User: A phenylalanine on one of the target's strands lies against the first helix of my 82-residue minibinder. The target is a GntR family transcriptional regulator from Eubacteriales. How do the two fit together?

Target sequence: MEYNARYQEIAIDIAHSIVMGEYREGEKIHGRSTLAGRYNVSPETIRRSIAILQTMGVVMVSQGVGITVVSKSMAEKFMRGFDQKAEIQVYFDELKKLMEQRRELDQKIDAHLTKIVNYTDRLASRWMDVAEIEVAKGSSAKGKTLSDLKLREKTGLTVVAVVRGGIEQFSPGAEFILDDGDILLAVGSEQGKEKLQEILR

Starting binder: MSQKEAIKYMLEVVKATAERIKRKQEKGENLDWDLEFLQFAVEVLGLLVENADEKTFQEAVEEVGIDYDKMMKEAKKILREN

Backbone model:
């Protein structure tokens, strides 16, 4: 987290000292080397801190005089602007995070609703609309196994039972051989019913 | 067909499929077709049961004469292990 650079922290601390009355307007602040020692940083870091304060009208740097306080009110303005910007940024970041979490939840809700609708529709299509289709006399399907016919691939229907001679054979298996008069019970889409009828004709 | 009849039918289908897989496993036969079918049958039965009221479900199970929880546990074990 890099919210404030070290030179910014020092600039804020110096502005705070001015606001609290440690340095009065027109008063000389310690020179660069003294401040570098006080804050335990390089003189270049102090130069950057002072440059910001000078640009903002808080202090003035004069050759031979050093660093002088220009305006306490500008020090106050500098501190308020910097604090407000950081605080607003925290709220903005939190809002962005919350909005992303809401978006992720909305996506999960939509995915679950889609699954519920698809399963309900598939169940209604699969079971309430079960295809019962007879193997016709002379059908090319006679003598072939269920796997040979590849019915699921061709029709989208799954044969779950075969009725032969009035007797139900549940889950007949891939090797079940079809014969004249077999009634296939198949689950799947309505579109597959016509395709299955054509195959078994 | 009624919701109860559909449940009864799929109970028999899952049972028969699991029994066929056990026989084929003992013989070392290929199970790919049968496992895909078992997964389908388990899924369809689960949806039917979820959409049924408790009375309809209990009547279907009683009329077929099976232990539903035991059957489904075995079917899911077969699918997990293969």
């Amino acid at each position: 987290m890099e919210y404030n650079a070290r030179y910014q922290e020092i600039a804020i601390d110096i502005a705070h000292s001015i606001v609290m009355g440690e340095y009065r307007e027109g008063e000389k602040i310690h020179g660069r080397s003294t401040l570098a020692g006080r804050y335990n940083v390089s003189p270049e870091t102090i130069r950057r801190s002072i440059a910001i304060l000078q640009t903002m009208g808080v202090v003035m740097v004069s050759q031979g005089v050093g660093i002088t306080v220009v305006s306490k009110s500008m020090a106050e303005k500098f501190m308020r602007g910097f604090d407000q910007k950081a605080e607003i940024q925290v709220y903005f970041d939190e809002l962005k995070k919350l909005m992303e979490q809401r978006r992720e939840l909305d996506q999960k809700i939509d995915a679950h609703l889609t699954k519920i609708v698809n399963y309900t529709d598939r169940l209604a299509s699969r079971w309430m609309d079960v295809a019962e289709i007879e193997v016709a006399k002379g059908s090319s399907a006679k003598g072939k196994t269920l796997s040979d016919l590849k019915l699921r691939e061709k029709t989208g229907l799954t044969v779950v039972a075969v009725v032969r001679g009035g007797i139900e054979q549940f889950s007949p298996g891939a090797e079940f051989i079809l014969d004249d008069g077999d009634i296939l019970l198949a689950v799947g889409s309505e579109q597959g019913k016509e395709k299955l009828q054509e195959i078994l004709r | 067909m009624s919701q109860k009849e559909a449940i009864k039918y799929m109970l028999e289908v899952v049972k028969a499929t699991a029994e066929r897989i056990k026989r084929k496993q003992e013989k070392g036969e290929n199970l790919d077709w049968d496992l895909e079918f078992l997964q389908f049958a388990v899924e369809v039965l689960g949806l039917l049961v979820e959409n049924a009221d408790e009375k309809t479900f209990q009547e279907a199970v009683e009329e077929v004469g099976i232990d539903y929880d035991k059957m489904m546990k075995e079917a899911k074990k077969i699918l997990r292990e293969n």

Model: That phenylalanine is F170, just before the target loop from S171 to A174. Binder helix 1 covers F170, while helix 2 runs from that loop across T158 and V160 toward W127. All structures and binding effects described here are computed predictions, not measurements. Residues numbered above 100 are the target's, and the rest are the binder's. Each variant is compared with the template, the best design so far.

User: What does E12N/F37M do?

Model: E12 in helix 1 rests on F170, and F37 in helix 2 on T158, V160 and S171. The pair is expected to enhance affinity greatly, and this variant becomes the template. N12 keeps F170, M37 touches T158, and binder W33 gains L146 and S147. A flexible methionine may let helix 2 settle better, but the two mutations' effects cannot be separated.

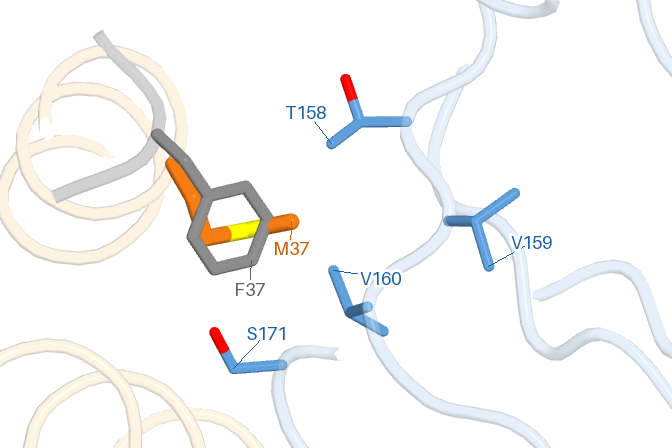
F37M beside target T158, V160 and S171, with the old side chain gray, the new one orange and target residues blue. Dashes in these pictures mark polar contacts in a single prediction; the text counts only contacts that most of the models share.

User: And W33Y?

Model: W33, in helix 2, nestles among L146, S147, G173 and A174 and hydrogen-bonds to the P172 backbone. Tyrosine is predicted to be very harmful, so W33 stays. The variant cannot be placed reliably on the target. Presumably a phenol cannot reproduce the indole's broad face and hydrogen-bond geometry.

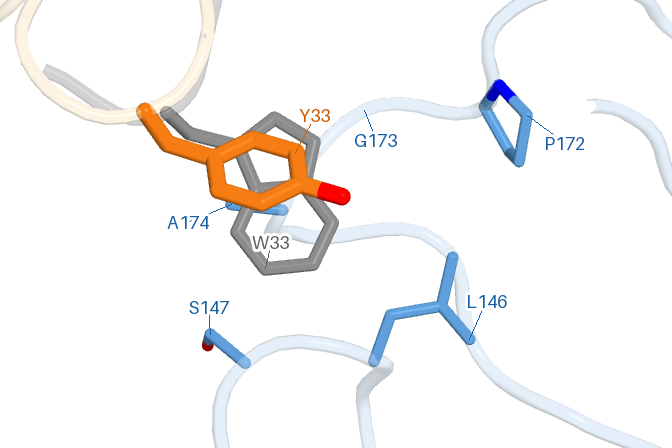
W33Y overlaid on the template's pose, with target L146, S147 and P172 to A174.

User: What about N51Y?

Model: N51, late in helix 2, only grazes T120, D121 and A124. This mutation is expected to reduce affinity sharply and is dropped. No dependable binding mode emerges. The ring may lack room, though such faint original contacts explain little.

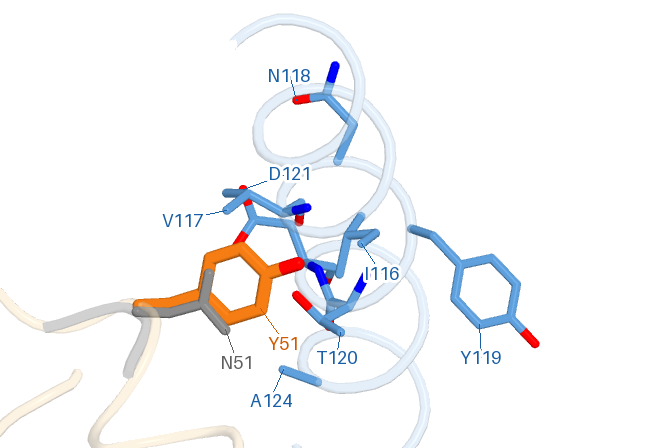
N51Y overlaid on the template's pose, near target T120, D121 and A124.

User: How does V44K fare?

Model: V44, in helix 2, scarcely reaches W127 and M128. Lysine is predicted to be helpful and joins the template. It lies against M128, probably because its longer chain spans a gap that valine cannot.

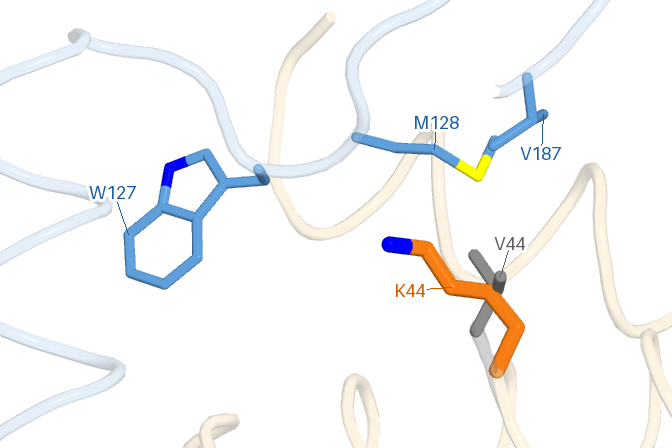
V44K with target W127, M128 and V187.

User: What happens with R20A/L48E?

Model: R20 in helix 1 hydrogen-bonds to the side chain and backbone of S171 and touches G173, while L48 in helix 2 leans on W127. Together the mutations are expected to reduce affinity, and neither is kept. A20 has no lasting contact, E48 only skims S125 to M128, the binder shifts, and K44 loses M128. Lost hydrogen bonds, a charge replacing hydrophobic packing, or both could be responsible.

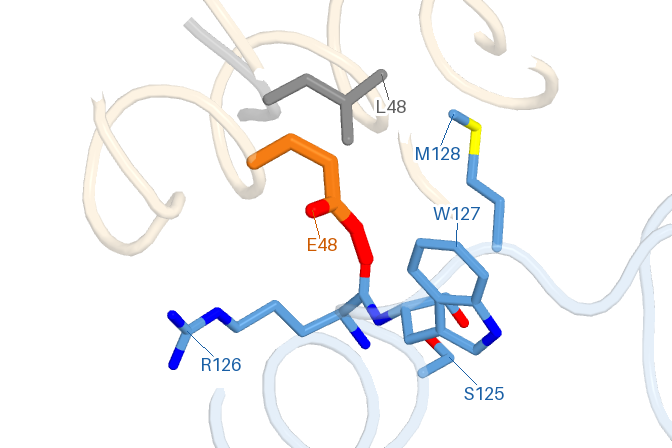
L48E alongside target S125, R126, W127 and M128.

User: And Q3I/N51V?

Model: In the current template, Q3 in helix 1 and N51 both touch W127. The combination is predicted to be harmful, so the template stands. I3 finds no stable partner, and V51 meets V117 instead. Giving up contact with W127 at both positions is a plausible cost.

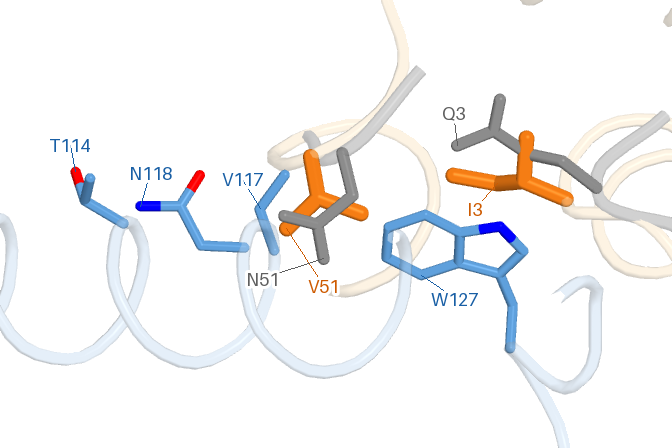
Q3I/N51V with target T114, V117, N118 and W127.

User: What does A6L/N12Y change?

Model: Along helix 1, A6 contacts M128 and N12 contacts F170. This variant is predicted to be harmless, but offers no advantage and is not adopted. L6 reaches V130 as well as M128, and Y12 stays on F170. Meanwhile Q3, M10 and A16 lose contacts, which may cancel any gain from the larger side chains.

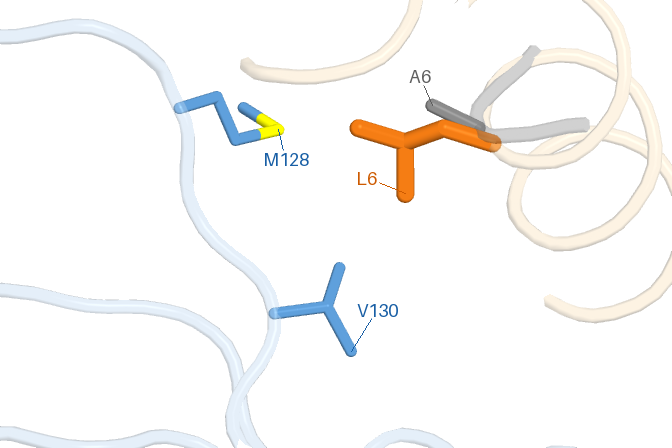
A6L near target M128 and V130, with the old binder overlaid on the new pose.

User: How about W33E?

Model: W33 bridges L146 and S147 and the P172 to A174 loop. Glutamate is expected to reduce affinity severely and is set aside. It hydrogen-bonds to S147 and touches A174, but loses L146, G173 and the P172 bond, while binder F40 loses V160. A new polar contact apparently cannot repay the loss of the ring's packing.

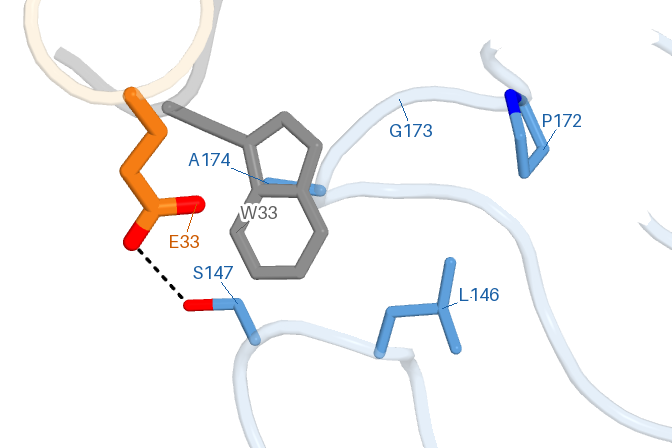
W33E among target L146, S147 and P172 to A174.

User: And W33L?

Model: This replaces the same indole, with its packing and its bond to P172. Leucine is predicted to be very harmful too, and the template keeps W33. L33 touches only A174, and F40 again loses V160. Hydrophobicity alone seems insufficient without tryptophan's reach or hydrogen-bond donor.

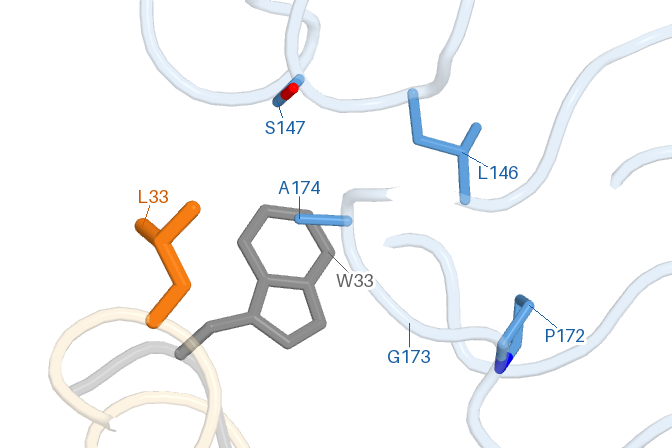
W33L among target L146, S147 and P172 to A174.

User: What comes of Y9L/F40V?

Model: Y9 in helix 1 hydrogen-bonds to E168 and lies against it, F170 and L185. F40 in helix 2 covers T158, V160 and V187. The pair is expected to enhance affinity and is carried forward. L9 fits against V130, F170 and L185, while V40 keeps only T158. R20 and M37 now press on S171, and K44 hydrogen-bonds to the M128 backbone, although A6, M10 and A16 lose contacts. Smaller side chains may seat the helices better on the strands, but neither mutation can be credited alone.

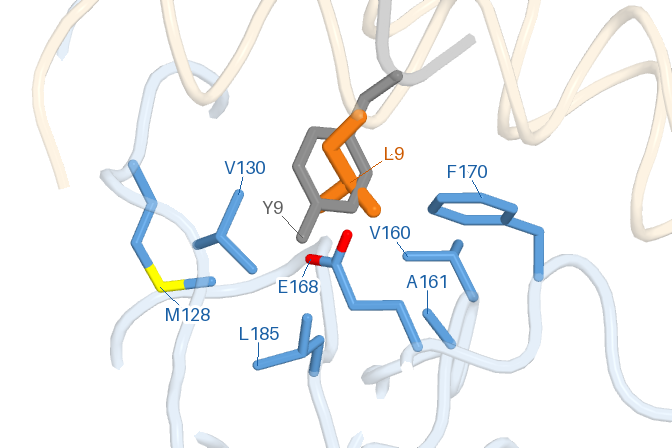
Y9L with target V130, E168, F170 and L185.

User: What about N12M/R20E?

Model: N12 sits on F170, and R20 holds S171 through hydrogen bonds and packing. This variant is expected to reduce affinity greatly and is discarded. Its position on the target is uncertain. R20E is the likelier cause, since glutamate cannot donate arginine's hydrogen bonds, though N12M may contribute.

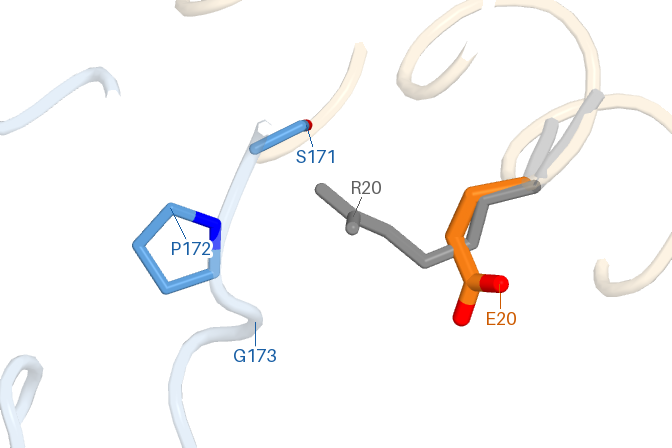
R20E overlaid on the template's pose, beside target S171, P172 and G173.

User: And N12Y/A16F?

Model: N12 touches F170, while A16, a helical turn along, hardly reaches F170 or S171. Affinity is expected to stay about level, so the template is unchanged. Both new rings lie on F170, suggesting that extra aromatic contact there adds little.

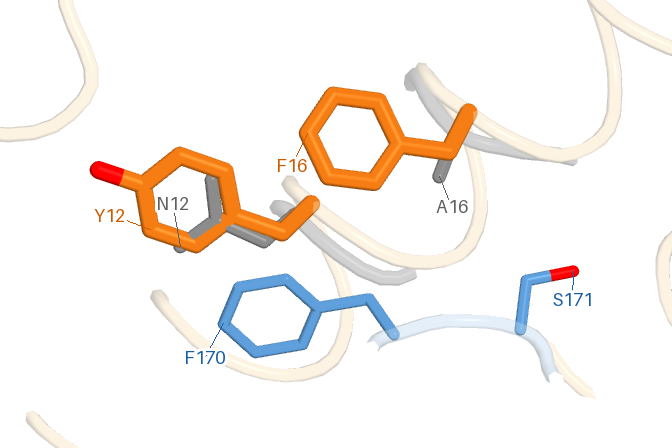
N12Y/A16F beside target F170 and S171.

User: How does Q3E/T17Q compare?

Model: Q3 has no persistent contact in this template, and T17 in helix 1 hydrogen-bonds to S171. These mutations are predicted to be harmful and are left behind. E3 brushes W127, Q17 keeps the bond while also pressing on S171, and M37 gains V159. The contacts do not explain the decline.

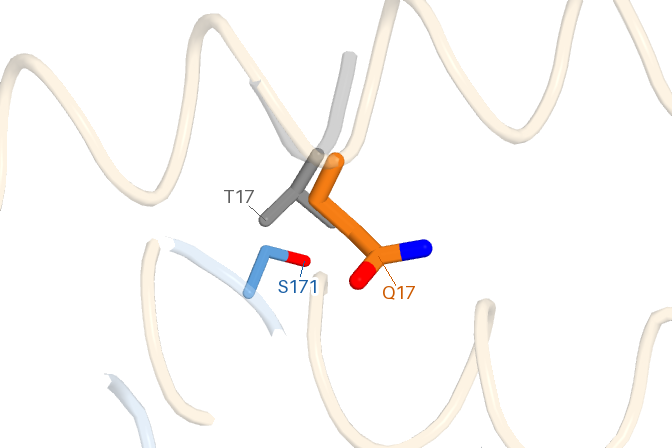
T17Q next to target S171.

User: What does K44S/L47K do?

Model: K44 bonds to the M128 backbone and lies on V187, and L47, further along helix 2, rests on R126. The change is predicted to be harmless, though the template stays as it is. S44 just skims V187, and K47 has no regular partner. These contacts therefore seem dispensable in this template, despite the earlier benefit of K44.

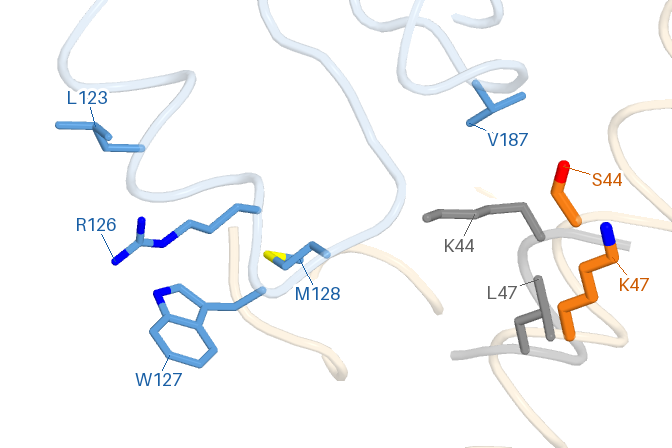
K44S/L47K with target R126, W127, M128 and V187.

User: And M10R/N12E?

Model: M10 in helix 1 contacts V160, and N12 contacts F170. The variant is expected to reduce affinity and is not retained. R10 forms a salt bridge with D129 and E12 remains on F170, but the binder shifts and K44 loses M128 and V187. The salt bridge may draw the binder off its hydrophobic seat. E12 could also matter, as its earlier removal accompanies a gain.

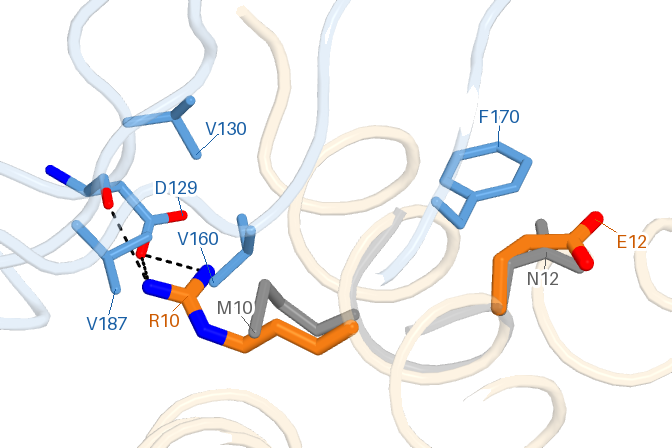
M10R/N12E with target D129, V160, F170 and V187.

User: How about E36R/L47F?

Model: E36 in helix 2 forms a salt bridge with R152, and L47 leans on R126. This pair is predicted to be harmless, with no gain to carry forward. R36 puts a positive charge near R152, and F47 only brushes R126 and W127. Perhaps solvent screens these charges, making both the salt bridge and the repulsion weak.

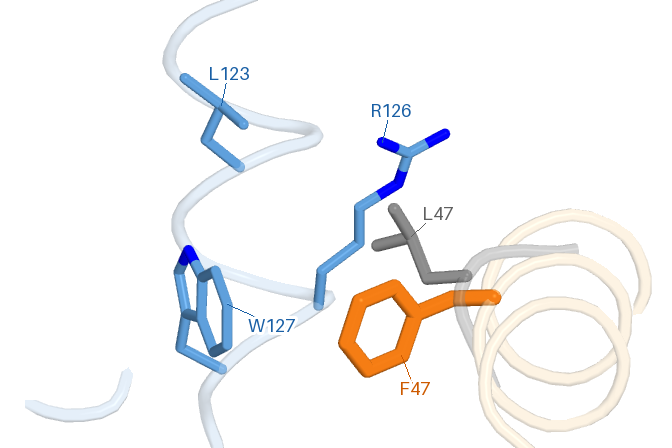
L47F near target L123, R126 and W127.

User: What happens with Q3F/W33V?

Model: Q3 lacks a steady partner, whereas W33 spans L146, S147 and the P172 to A174 loop. The variant is predicted to be very harmful and is rejected. No trustworthy bound arrangement emerges. Given the other replacements of W33, valine is the probable cause, although Q3F is not tested alone.

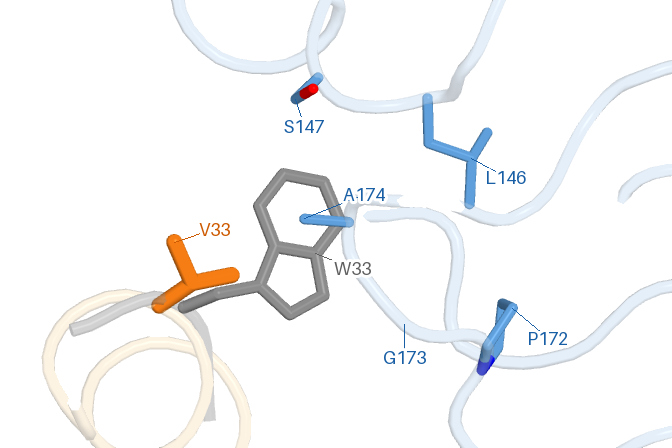
W33V overlaid on the template's pose, with target L146, S147 and P172 to A174.

User: Which design is best overall?

Model: The template carrying Y9L/E12N/F37M/F40V/V44K is best. Its modelled interface is confident, and its predicted affinity is far better than the starting binder's.

Final sequence: MSQKEAIKLMLNVVKATAERIKRKQEKGENLDWDLEMLQVAVEKLGLLVENADEKTFQEAVEEVGIDYDKMMKEAKKILREN

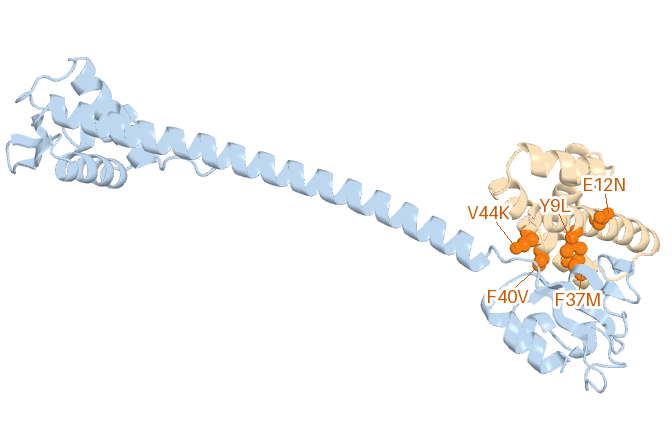
The whole final complex, with the target pale blue, the binder pale orange and side chains that differ from the start as orange spheres.

User: What does this target want from a binder?

Model: The predictions most clearly favor tryptophan at binder position 33, packed between L146, S147 and the G173 region and bonded to the P172 backbone. They also favor keeping R20 and T17 as hydrogen-bond partners for S171, though that evidence comes from paired mutations.

Over the target's strands, they favor small to medium nonpolar side chains: L9 and V13 against F170, M10 and M37 against V160, and V40 against T158. Position 12 accepts neutral asparagine or tyrosine. Lysine at 44 is predicted to serve better than valine, yet positions 36, 44 and 47 all tolerate change in the pairs tried.

The predictions argue against replacing W33, putting tyrosine at 51 and, less certainly, placing acids at 20 or 48 or arginine at 10. Adding aromatic bulk around F170 brings no expected gain in affinity.